Target: DUF4232 domain-containing protein, from Streptomyces, in the construct MAIDAADAAPDDTSGRIDVTMVNRGSTTCSATGFAGVDIKDADNTSNPVERGQAQPRVTTLGPGDAAVFNLAYDIDSTGDSLTSPTDIEVTPPNETHSVTLAWPEGAGAIKGAYTDVQVYPTHTTD
Starting binder, a nanobody numbered straight along its chain: QVQLVETGGGLVQPGGSLRLSCTASGFTVSDKNMTWYRQAPGKQRELVAVIWSHNDRTNYTDSVRGRFTISRDNTKNMVYLQMNSLKPEDTAVYYCNVNSSSSWGQGTQVTVSS

Co-folded model of the target and the binder:
């Protein structure tokens, strides 16, 4: 199974990032569930990002198909955060490999110590 | 089930010291970044300190840097906050935490008063 995370972009200024994953393999595979996510900076890595309260739905990807999931977090607007995120490490559902994506420009910093962030289930773009 | 129990709070004079303890169950403390937060009456809960799991480095907010020390004892599955040179503005309920949304204990009250 060869699902890779391909892109991370802020959805808006309210603390949401959409992550796009693509099946780069030659067979149909499942992306049902939650991706594993760690957020990193130069010195530190978050705890595994906690799953948000949402029901996963069946998400099946043929070769070349894409799925999306989002990260929701509280933006640090005061500068009191102990975080300076640079990277997102994504392990797609049902995969053991991870892909590192840049923390998107314009996404800001997460409040706390990478503690105020949740990951939500995958869904198709259609 | 993740549970966190804070102890060690009390009444202390300015300039005094206290050591807070956090007993964790349901997970292994050495595998996780661990934090202390505090909440004064009428205020939002605020981050105080973090100890990072990868390398045991620590970071502190400006208001406590140099006075407070976070540490852990992995054999006892515990986290500590050593608080020195206490000031009235440190008065709050103190909480340890592993993820901000998952579990909060009852906290332990620290009161710094002459």
């Amino acid at each position: 199974m060869a699902i890779d995370a391909a892109d991370a972009a802020p959805d808006d200024t309210s603390g949401r990032i959409d992550v796009t994953m693509v099946n780069r393999g030659s067979t149909t595979c499942s992306a049902t569930g939650f991706a594993g996510v760690d957020i990193k900076d130069a010195d530190n890595t978050s705890n595994p990002v906690e799953r948000g309260q949402a029901q996963p739905r069946v998400t099946t990807l043929g070769p070349g198909d894409a799925a999306v999931f989002n990260l929701a977090y509280d933006i640090d607007s005061t500068g009191d955060s102990l975080t300076s995120p640079t990277d997102i490490e994504v392990t797609p559902p049902n995969e053991t490999h991870s892909v590192t994506l840049a923390w998107p420009e314009g996404a800001g910093a997460i409040k706390g110590a990478y503690t105020d962030v949740q990951v939500y289930p995958t869904h198709t773009t259609d | 089930q993740v549970q966190l129990v804070e102890t060690g709070g009390g009444l202390v004079q300015p300039g005094g010291s206290l050591r807070l303890s956090c007993t964790a169950s349901g997970f292994t403390v050495s595998d996780k970044n661990m934090t202390w937060y505090r909440q004064a009456p009428g205020k939002q809960r605020e981050l105080v300190a973090v100890i990072w799991s990868h390398n045991d480095r620590t970071n502190y907010t400006d208001s406590v840097r140099g006075r407070f020390t976070i540490s852990r004892d992995n054999t006892k599955n515990m986290v500590y906050l050593q608080m020195n040179s206490l000031k009235p503005e440190d008065t709050a309920v103190y909480y340890c935490n592993v993820n901000s949304s998952s579990s909060w204990g009852q906290g332990t009250q620290v009161t710094v008063s002459s």

Both the structures and the binding effects described here are computed; none has been measured.

The first variant is Trp52→Phe/Asn99→Lys, and it is predicted to bind the target far less avidly than the starting design, which therefore remains the parent. Trp52 lies in CDR2, where its broad side chain rests against the target's Asn44, Ala113 and Tyr114. Asn99, in CDR3, makes only slight contact with the target's Asn47, Glu50 and Thr115. With both replaced, the model finds no dependable way to dock the binder. Phenylalanine is aromatic but smaller than tryptophan, so it may fill this site less well; the share owed to Lys99 cannot be separated.

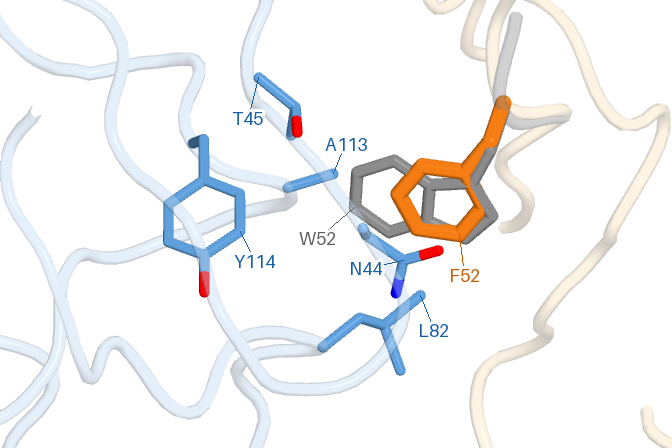
Close-up of Trp52→Phe laid onto the parent's pose, with the old side chain in gray, the new one in orange and the target's Asn44, Thr45, Leu82, Ala113 and Tyr114 in blue. Each close-up shows one of several predicted models, with close polar atoms joined by dashes; the discussion ignores those that don't recur across predictions.

The Asn59→Trp/Ser100→Asn/Ser102→Glu substitution is predicted to reduce affinity for the target severely, and the parent is kept. In the parent, Asn59 of CDR2 lies against the target's Leu82. Ser100 of CDR3 hydrogen-bonds to Thr115 and Asp116, while its neighbor Ser102 only grazes Glu50. None of these contacts can be read reliably in the variant, because its docking is uncertain. Tryptophan is much bulkier than asparagine and may crowd the edge near Leu82, but three replacements arrive together and none can be singled out.

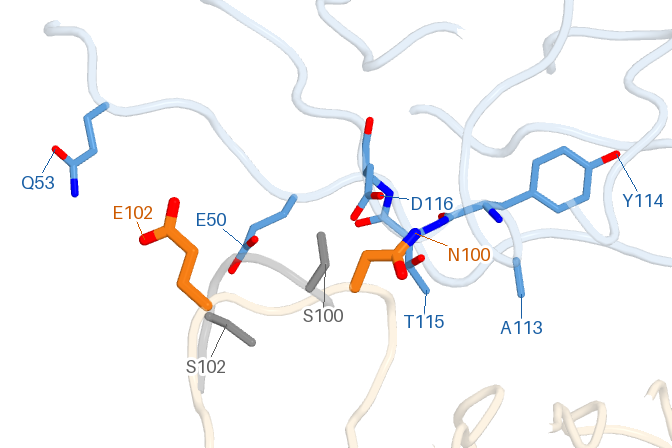
Close-up of Ser100→Asn and Ser102→Glu laid onto the parent's pose, with the target's Glu50, Gln53, Ala113, Tyr114, Thr115 and Asp116.

The effect of His54→Lys/Ser102→Glu on binding is predicted to be neutral, so the parent stands. His54, in CDR2, has no lasting contact with the target, and neither does the lysine that replaces it. In CDR3, Ser102 lightly touches the target's Glu50, whereas Glu102 lightly touches Gln53 instead. Little is lost because little was there. The shift away from Glu50 is what one would expect of two acidic side chains, which repel each other.

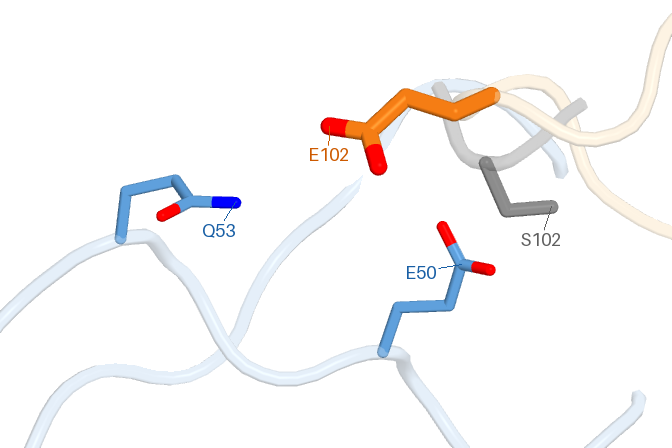
Close-up of Ser102→Glu beside the target's Glu50 and Gln53.

If Trp52→Phe/Asn99→Tyr/Ser102→Lys goes ahead, the parent is expected to be much the better binder of the target, and it is retained. Trp52 again gives up its place against the target's Asn44, Ala113 and Tyr114. Two CDR3 residues with light contacts, Asn99 and Ser102, become a large aromatic and a positive charge. Lys102 might have been expected to attract the target's Glu50, yet no trustworthy pose emerges to show such a pairing. The smaller aromatic ring at 52 is again a possible cause, though not an isolated one.

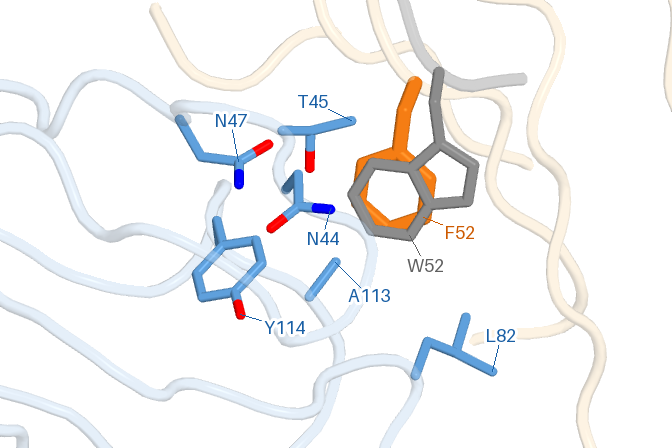
Close-up of Trp52→Phe with the target's Asn44, Thr45, Asn47, Leu82, Ala113 and Tyr114.

Taken on its own, Asn99→Tyr/Ser100→Tyr appears, by prediction, to disfavor binding strongly; the parent is unchanged. Here Trp52 is intact and the replacements are confined to CDR3. Asn99 is small and only skims the target, while Ser100 bonds to Thr115 and Asp116. Two adjacent tyrosines leave the docking unresolved. They add a good deal of bulk where the parent has two small polar side chains, which may be more than this arrangement of the loop can accommodate.

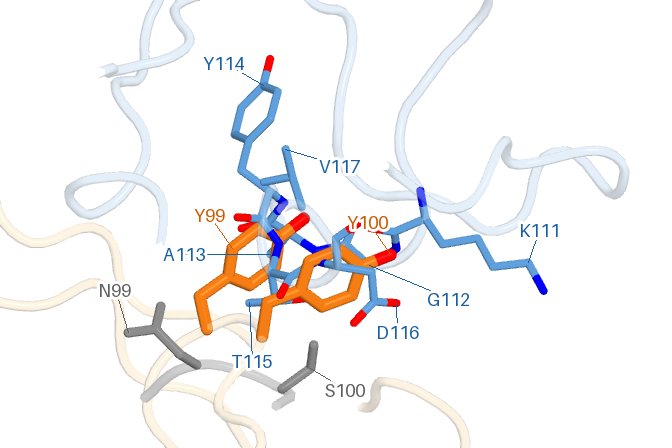
Close-up of Asn99→Tyr and Ser100→Tyr laid onto the parent's pose, with the target's Lys111, Gly112, Ala113, Tyr114, Thr115, Asp116 and Val117.

The Trp52→Phe/Ser100→Gly/Ser102→Lys variant is likely, on the model's evidence, to bind the target far less avidly than the parent, which is carried on. Glycine has no side chain, so the hydrogen bonds that Ser100's side chain makes to Asp116 and to the backbone of Thr115 cannot form. The contacts of Trp52 are put at risk at the same time, and Lys102 brings no visible compensation. The model again gives no reliable placement, and the three effects remain entangled.

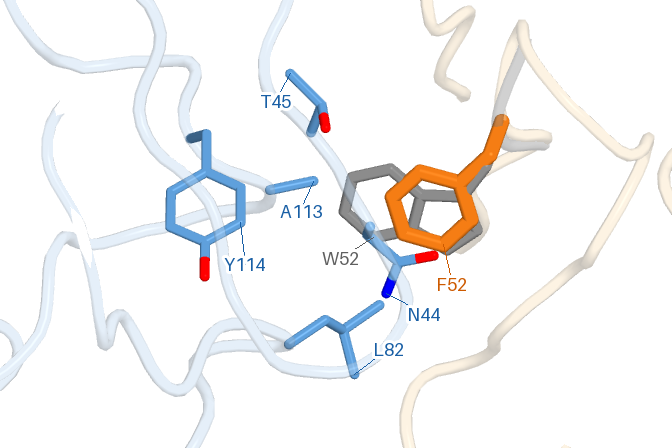
Close-up of Trp52→Phe laid onto the parent's pose, with the target's Asn44, Thr45, Leu82, Ala113 and Tyr114.

The Trp52→Phe/Ser100→Gly substitution is predicted to reduce affinity for the target greatly, and the parent remains in place. This is the preceding variant with Ser102 restored, which makes the comparison useful: Lys102 is not needed for the failure. What remains is the smaller ring at 52 and the missing side chain at 100, and together they are enough to leave the binder without a convincing pose. Which of the two matters more is still open.

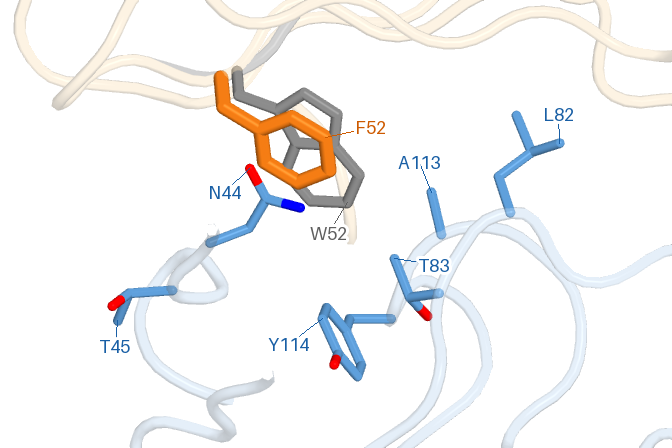
Close-up of Trp52→Phe with the target's Asn44, Thr45, Leu82, Thr83, Ala113 and Tyr114.

The effect of Lys32→Leu/Asn55→Thr/Val98→Ile on binding is predicted to be positive, by a plain margin, and this variant becomes the parent. Residue 32, in CDR1, lies against the target's Asn47 before and after, but leucine does so without a charge. Ile98 in CDR3 keeps the backbone hydrogen bond to Asn47, and Thr55 in CDR2 loses a faint touch on Asp43. Elsewhere, Asn33 gains a hydrogen bond to Asn47 and Tyr37 now packs against Thr115, while Ser100 gives up contacts with Thr115. Shedding the cost of burying a charge at 32 may help, but the gain belongs to the set.

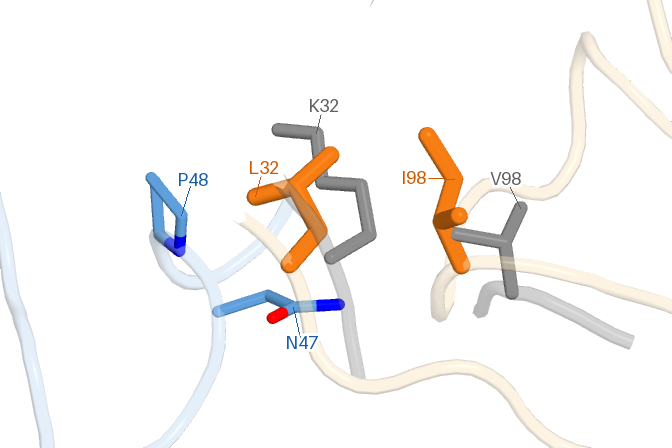
Close-up of Lys32→Leu and Val98→Ile with the target's Asn47 and Pro48.

If Asn33→Thr/Ile98→Lys goes ahead, the parent is predicted to be plainly the better binder of the target, and it is kept. Asn33, in CDR1, hydrogen-bonds to the backbone of the target's Thr45 and to Asn47; Thr33 retains only the backbone bond to Asn47. Lys98 keeps its own backbone bond to Asn47 and adds a salt bridge with Glu50. That new charge pairing evidently does not make up the deficit. The lost polar contacts of Asn33 offer a likely reason, since threonine lacks the amide group.

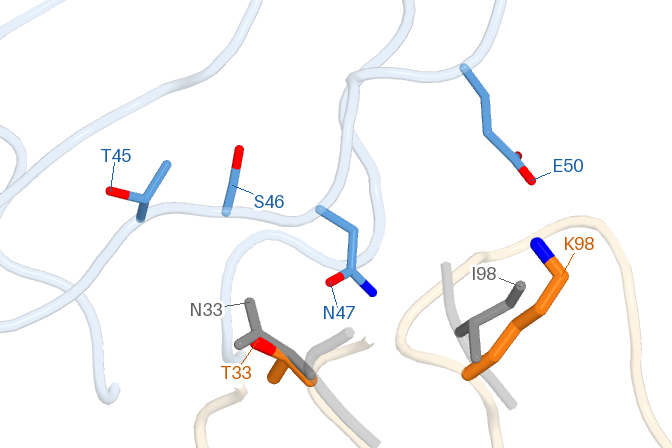
Close-up of Asn33→Thr and Ile98→Lys with the target's Thr45, Ser46, Asn47 and Glu50.

Taken on its own, Leu32→Ser/Trp52→His appears, by prediction, to disfavor binding strongly, and the parent is not displaced. Leu32 covers the target's Asn47, and Trp52 covers Asn44, Ala113 and Tyr114. Serine is smaller and more polar than leucine, and histidine is smaller and more polar than tryptophan. Both replacements therefore trim nonpolar surface, which may be why the docking becomes unreliable. Their separate costs are unknown.

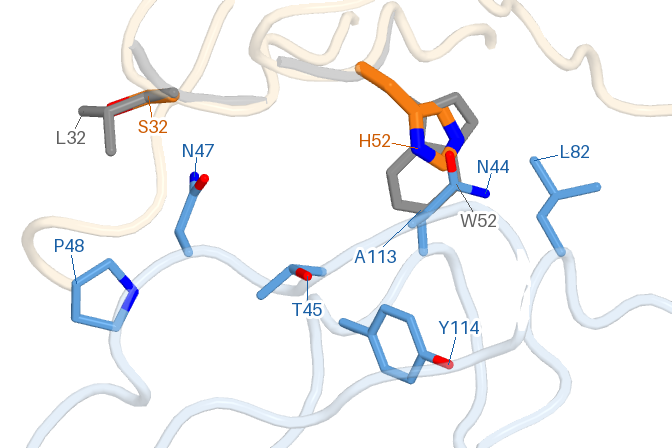
Close-up of Leu32→Ser and Trp52→His laid onto the parent's pose, with the target's Asn44, Thr45, Asn47, Pro48, Leu82, Ala113 and Tyr114.

The Asn59→Leu/Ser100→Asn variant is likely, according to the model, to bind the target far less avidly than the parent, which stays. Leu59 still lies against the target's Leu82, and Asn100 forms new hydrogen bonds to Asn47 and to the backbone of Pro48. Against these, Tyr37 in the framework loses its hydrogen bond to Thr115, and Val50 in CDR2 loses its packing on Ala113. Those losses may contribute, but the contacts do not fully explain so large a drop.

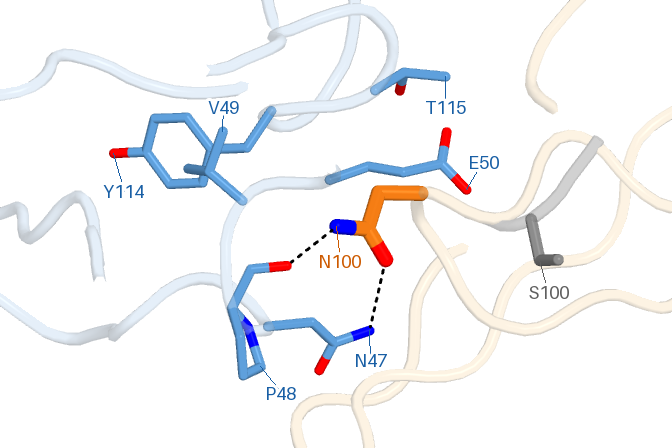
Close-up of Ser100→Asn, with the parent laid onto the variant's pose and the target's Asn47, Pro48, Val49, Glu50, Tyr114 and Thr115.

The Arg57→Gly/Ser101→Lys substitution is predicted to be neutral with respect to affinity for the target, so the parent is retained. Arg57, in CDR2, packs against the target's Asp43, and glycine abandons that contact. In CDR3, Ser101 exchanges its hydrogen bonds to Glu50 for a lysine salt bridge with Asp74 and packing on Asp116 and Gln118. Lysine's positive charge suits this acidic neighborhood, and its new contacts may roughly offset what is lost.

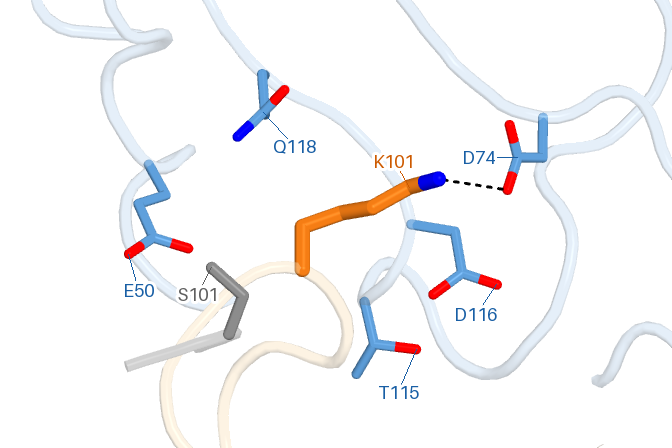
Close-up of Ser101→Lys, with the parent laid onto the variant's pose and the target's Glu50, Asp74, Thr115, Asp116 and Gln118.

The effect of Ser100→Asn/Ser101→Ala on binding is predicted to be positive, again plainly, and the variant becomes the new parent. Ser100 had been making only light contact with the target's Glu50. Asn100 bonds backbone to backbone with Thr115, packs on Thr115 and Asp116, and hydrogen-bonds to Asp116. Ala101 gives up Ser101's hydrogen bonds to Glu50 but packs against that residue, and Arg57 gains a salt bridge with Asp43. The richer contacts at 100 may outweigh the bonds lost at 101, though the pair is tested only together.

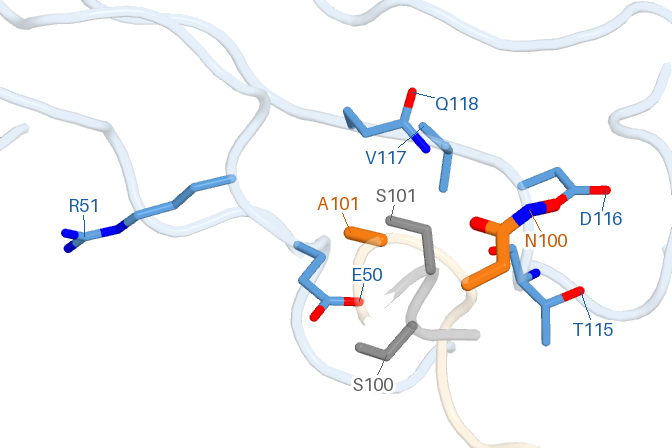
Close-up of Ser100→Asn and Ser101→Ala, with the parent laid onto the variant's pose and the target's Glu50, Arg51, Thr115, Asp116, Val117 and Gln118.

If Asn59→Gly/Asn100→Tyr goes ahead, the parent is expected to be plainly outperformed as a binder of the target, and this variant takes its place. Gly59 leaves only a faint touch on the target's Leu82. Tyr100 leaves Thr115 and Asp116, hydrogen-bonds to the backbone of Pro48 and packs on Pro48 and Glu50. Nearby, Asn99 gains a hydrogen bond to the backbone of Ala113 and packs on Tyr114. A tyrosine can offer both an aromatic face and a polar group, which may suit this new site; Gly59's share is not isolated.

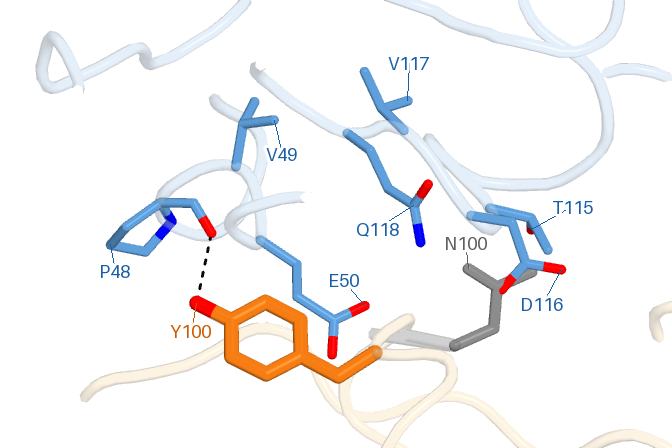
Close-up of Asn100→Tyr with the target's Pro48, Val49, Glu50, Thr115, Asp116, Val117 and Gln118.

Taken on its own, Leu32→Asn/Val50→Asn/Gly59→Asp appears, by prediction, to disfavor binding strongly, and the parent is kept. Leu32 packs on the target's Asn47, Val50 packs on Ala113, and Gly59 sits beside Leu82. All three positions become more polar, and Asp59 also brings a negative charge close to a nonpolar leucine. That poor match may explain why no credible docking survives, although no single replacement can be blamed.

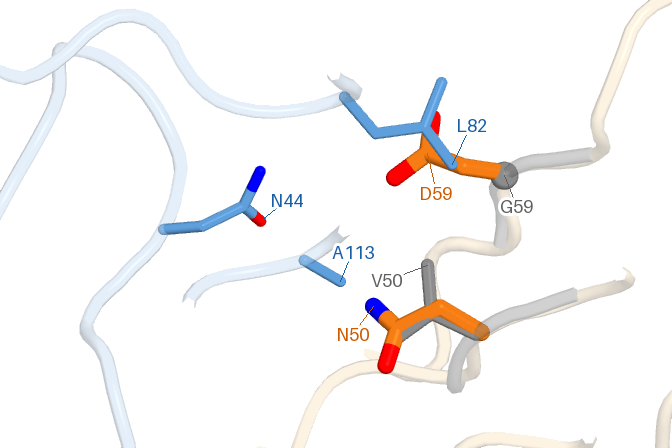
Close-up of Val50→Asn and Gly59→Asp laid onto the parent's pose, with the target's Asn44, Leu82 and Ala113.

The Asn99→Trp/Tyr100→Phe variant is likely, by the model's reckoning, to bind the target far less avidly than the parent, which is retained. The binder shifts on the target's surface. Trp99 now packs on the target's Gly36 and Pro48, and Phe100 on Thr91, Pro93 and Asn94. Asn99's bond to the backbone of Ala113 and Tyr100's bond to the backbone of Pro48 both disappear. Phenylalanine lacks tyrosine's hydroxyl and cannot replace the latter, while tryptophan is far bulkier than asparagine; either could unsettle the loop.

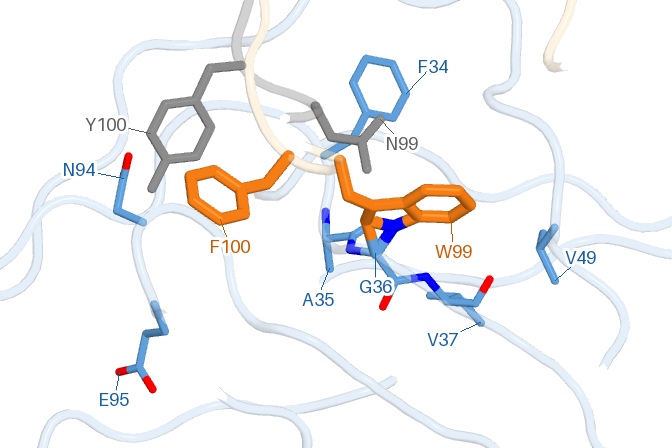
Close-up of Asn99→Trp and Tyr100→Phe, with the parent laid onto the variant's pose and the target's Phe34, Ala35, Gly36, Val37, Val49, Asn94 and Glu95.

The best design overall is therefore the one carrying Lys32→Leu, Asn55→Thr, Asn59→Gly, Val98→Ile, Ser100→Tyr and Ser101→Ala, and it is predicted to bind far better than the starting binder: QVQLVETGGGLVQPGGSLRLSCTASGFTVSDLNMTWYRQAPGKQRELVAVIWSHTDRTGYTDSVRGRFTISRDNTKNMVYLQMNSLKPEDTAVYYCNINYASSWGQGTQVTVSS

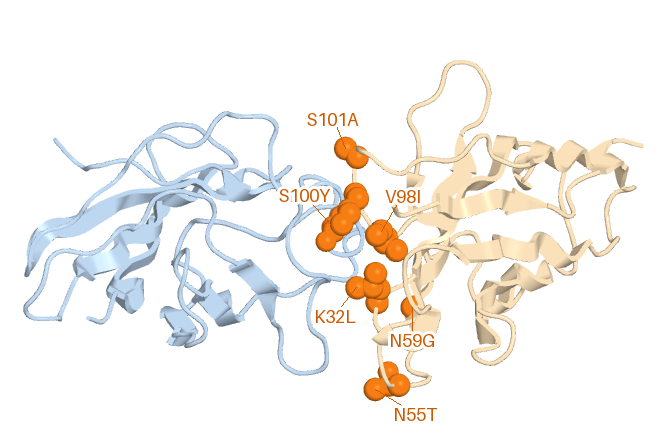
The whole final complex, with the target in pale blue, the binder in pale orange and the side chains that differ from the start as orange spheres.

For this target, the predictions favor a binder that keeps Trp52 against Asn44, Ala113 and Tyr114; every variant with phenylalanine or histidine there fares far worse, though always alongside other replacements. They favor a nonpolar residue at 32, over Asn47, and Asn33 for its polar contacts with Thr45 and Asn47. Val50, on Ala113, is best left nonpolar, although its one replacement was not tested alone. At 59, near Leu82, glycine appears in the best design, while tryptophan, leucine and aspartate appear only in losing combinations.

In CDR3, Asn99 is best kept: lysine, tyrosine and tryptophan all accompany large losses. Position 100 depends on its surroundings. Tyrosine there fails beside Tyr99 but succeeds beside Asn99, where it reaches Pro48 and Glu50, and asparagine likewise both wins and loses. Position 101 tolerates alanine or lysine, and a salt bridge gained at its edge or at 98 does not by itself promise a better binder. Above all, the predictions advise against shrinking Trp52, enlarging Asn99 or placing polar groups over the nonpolar patches.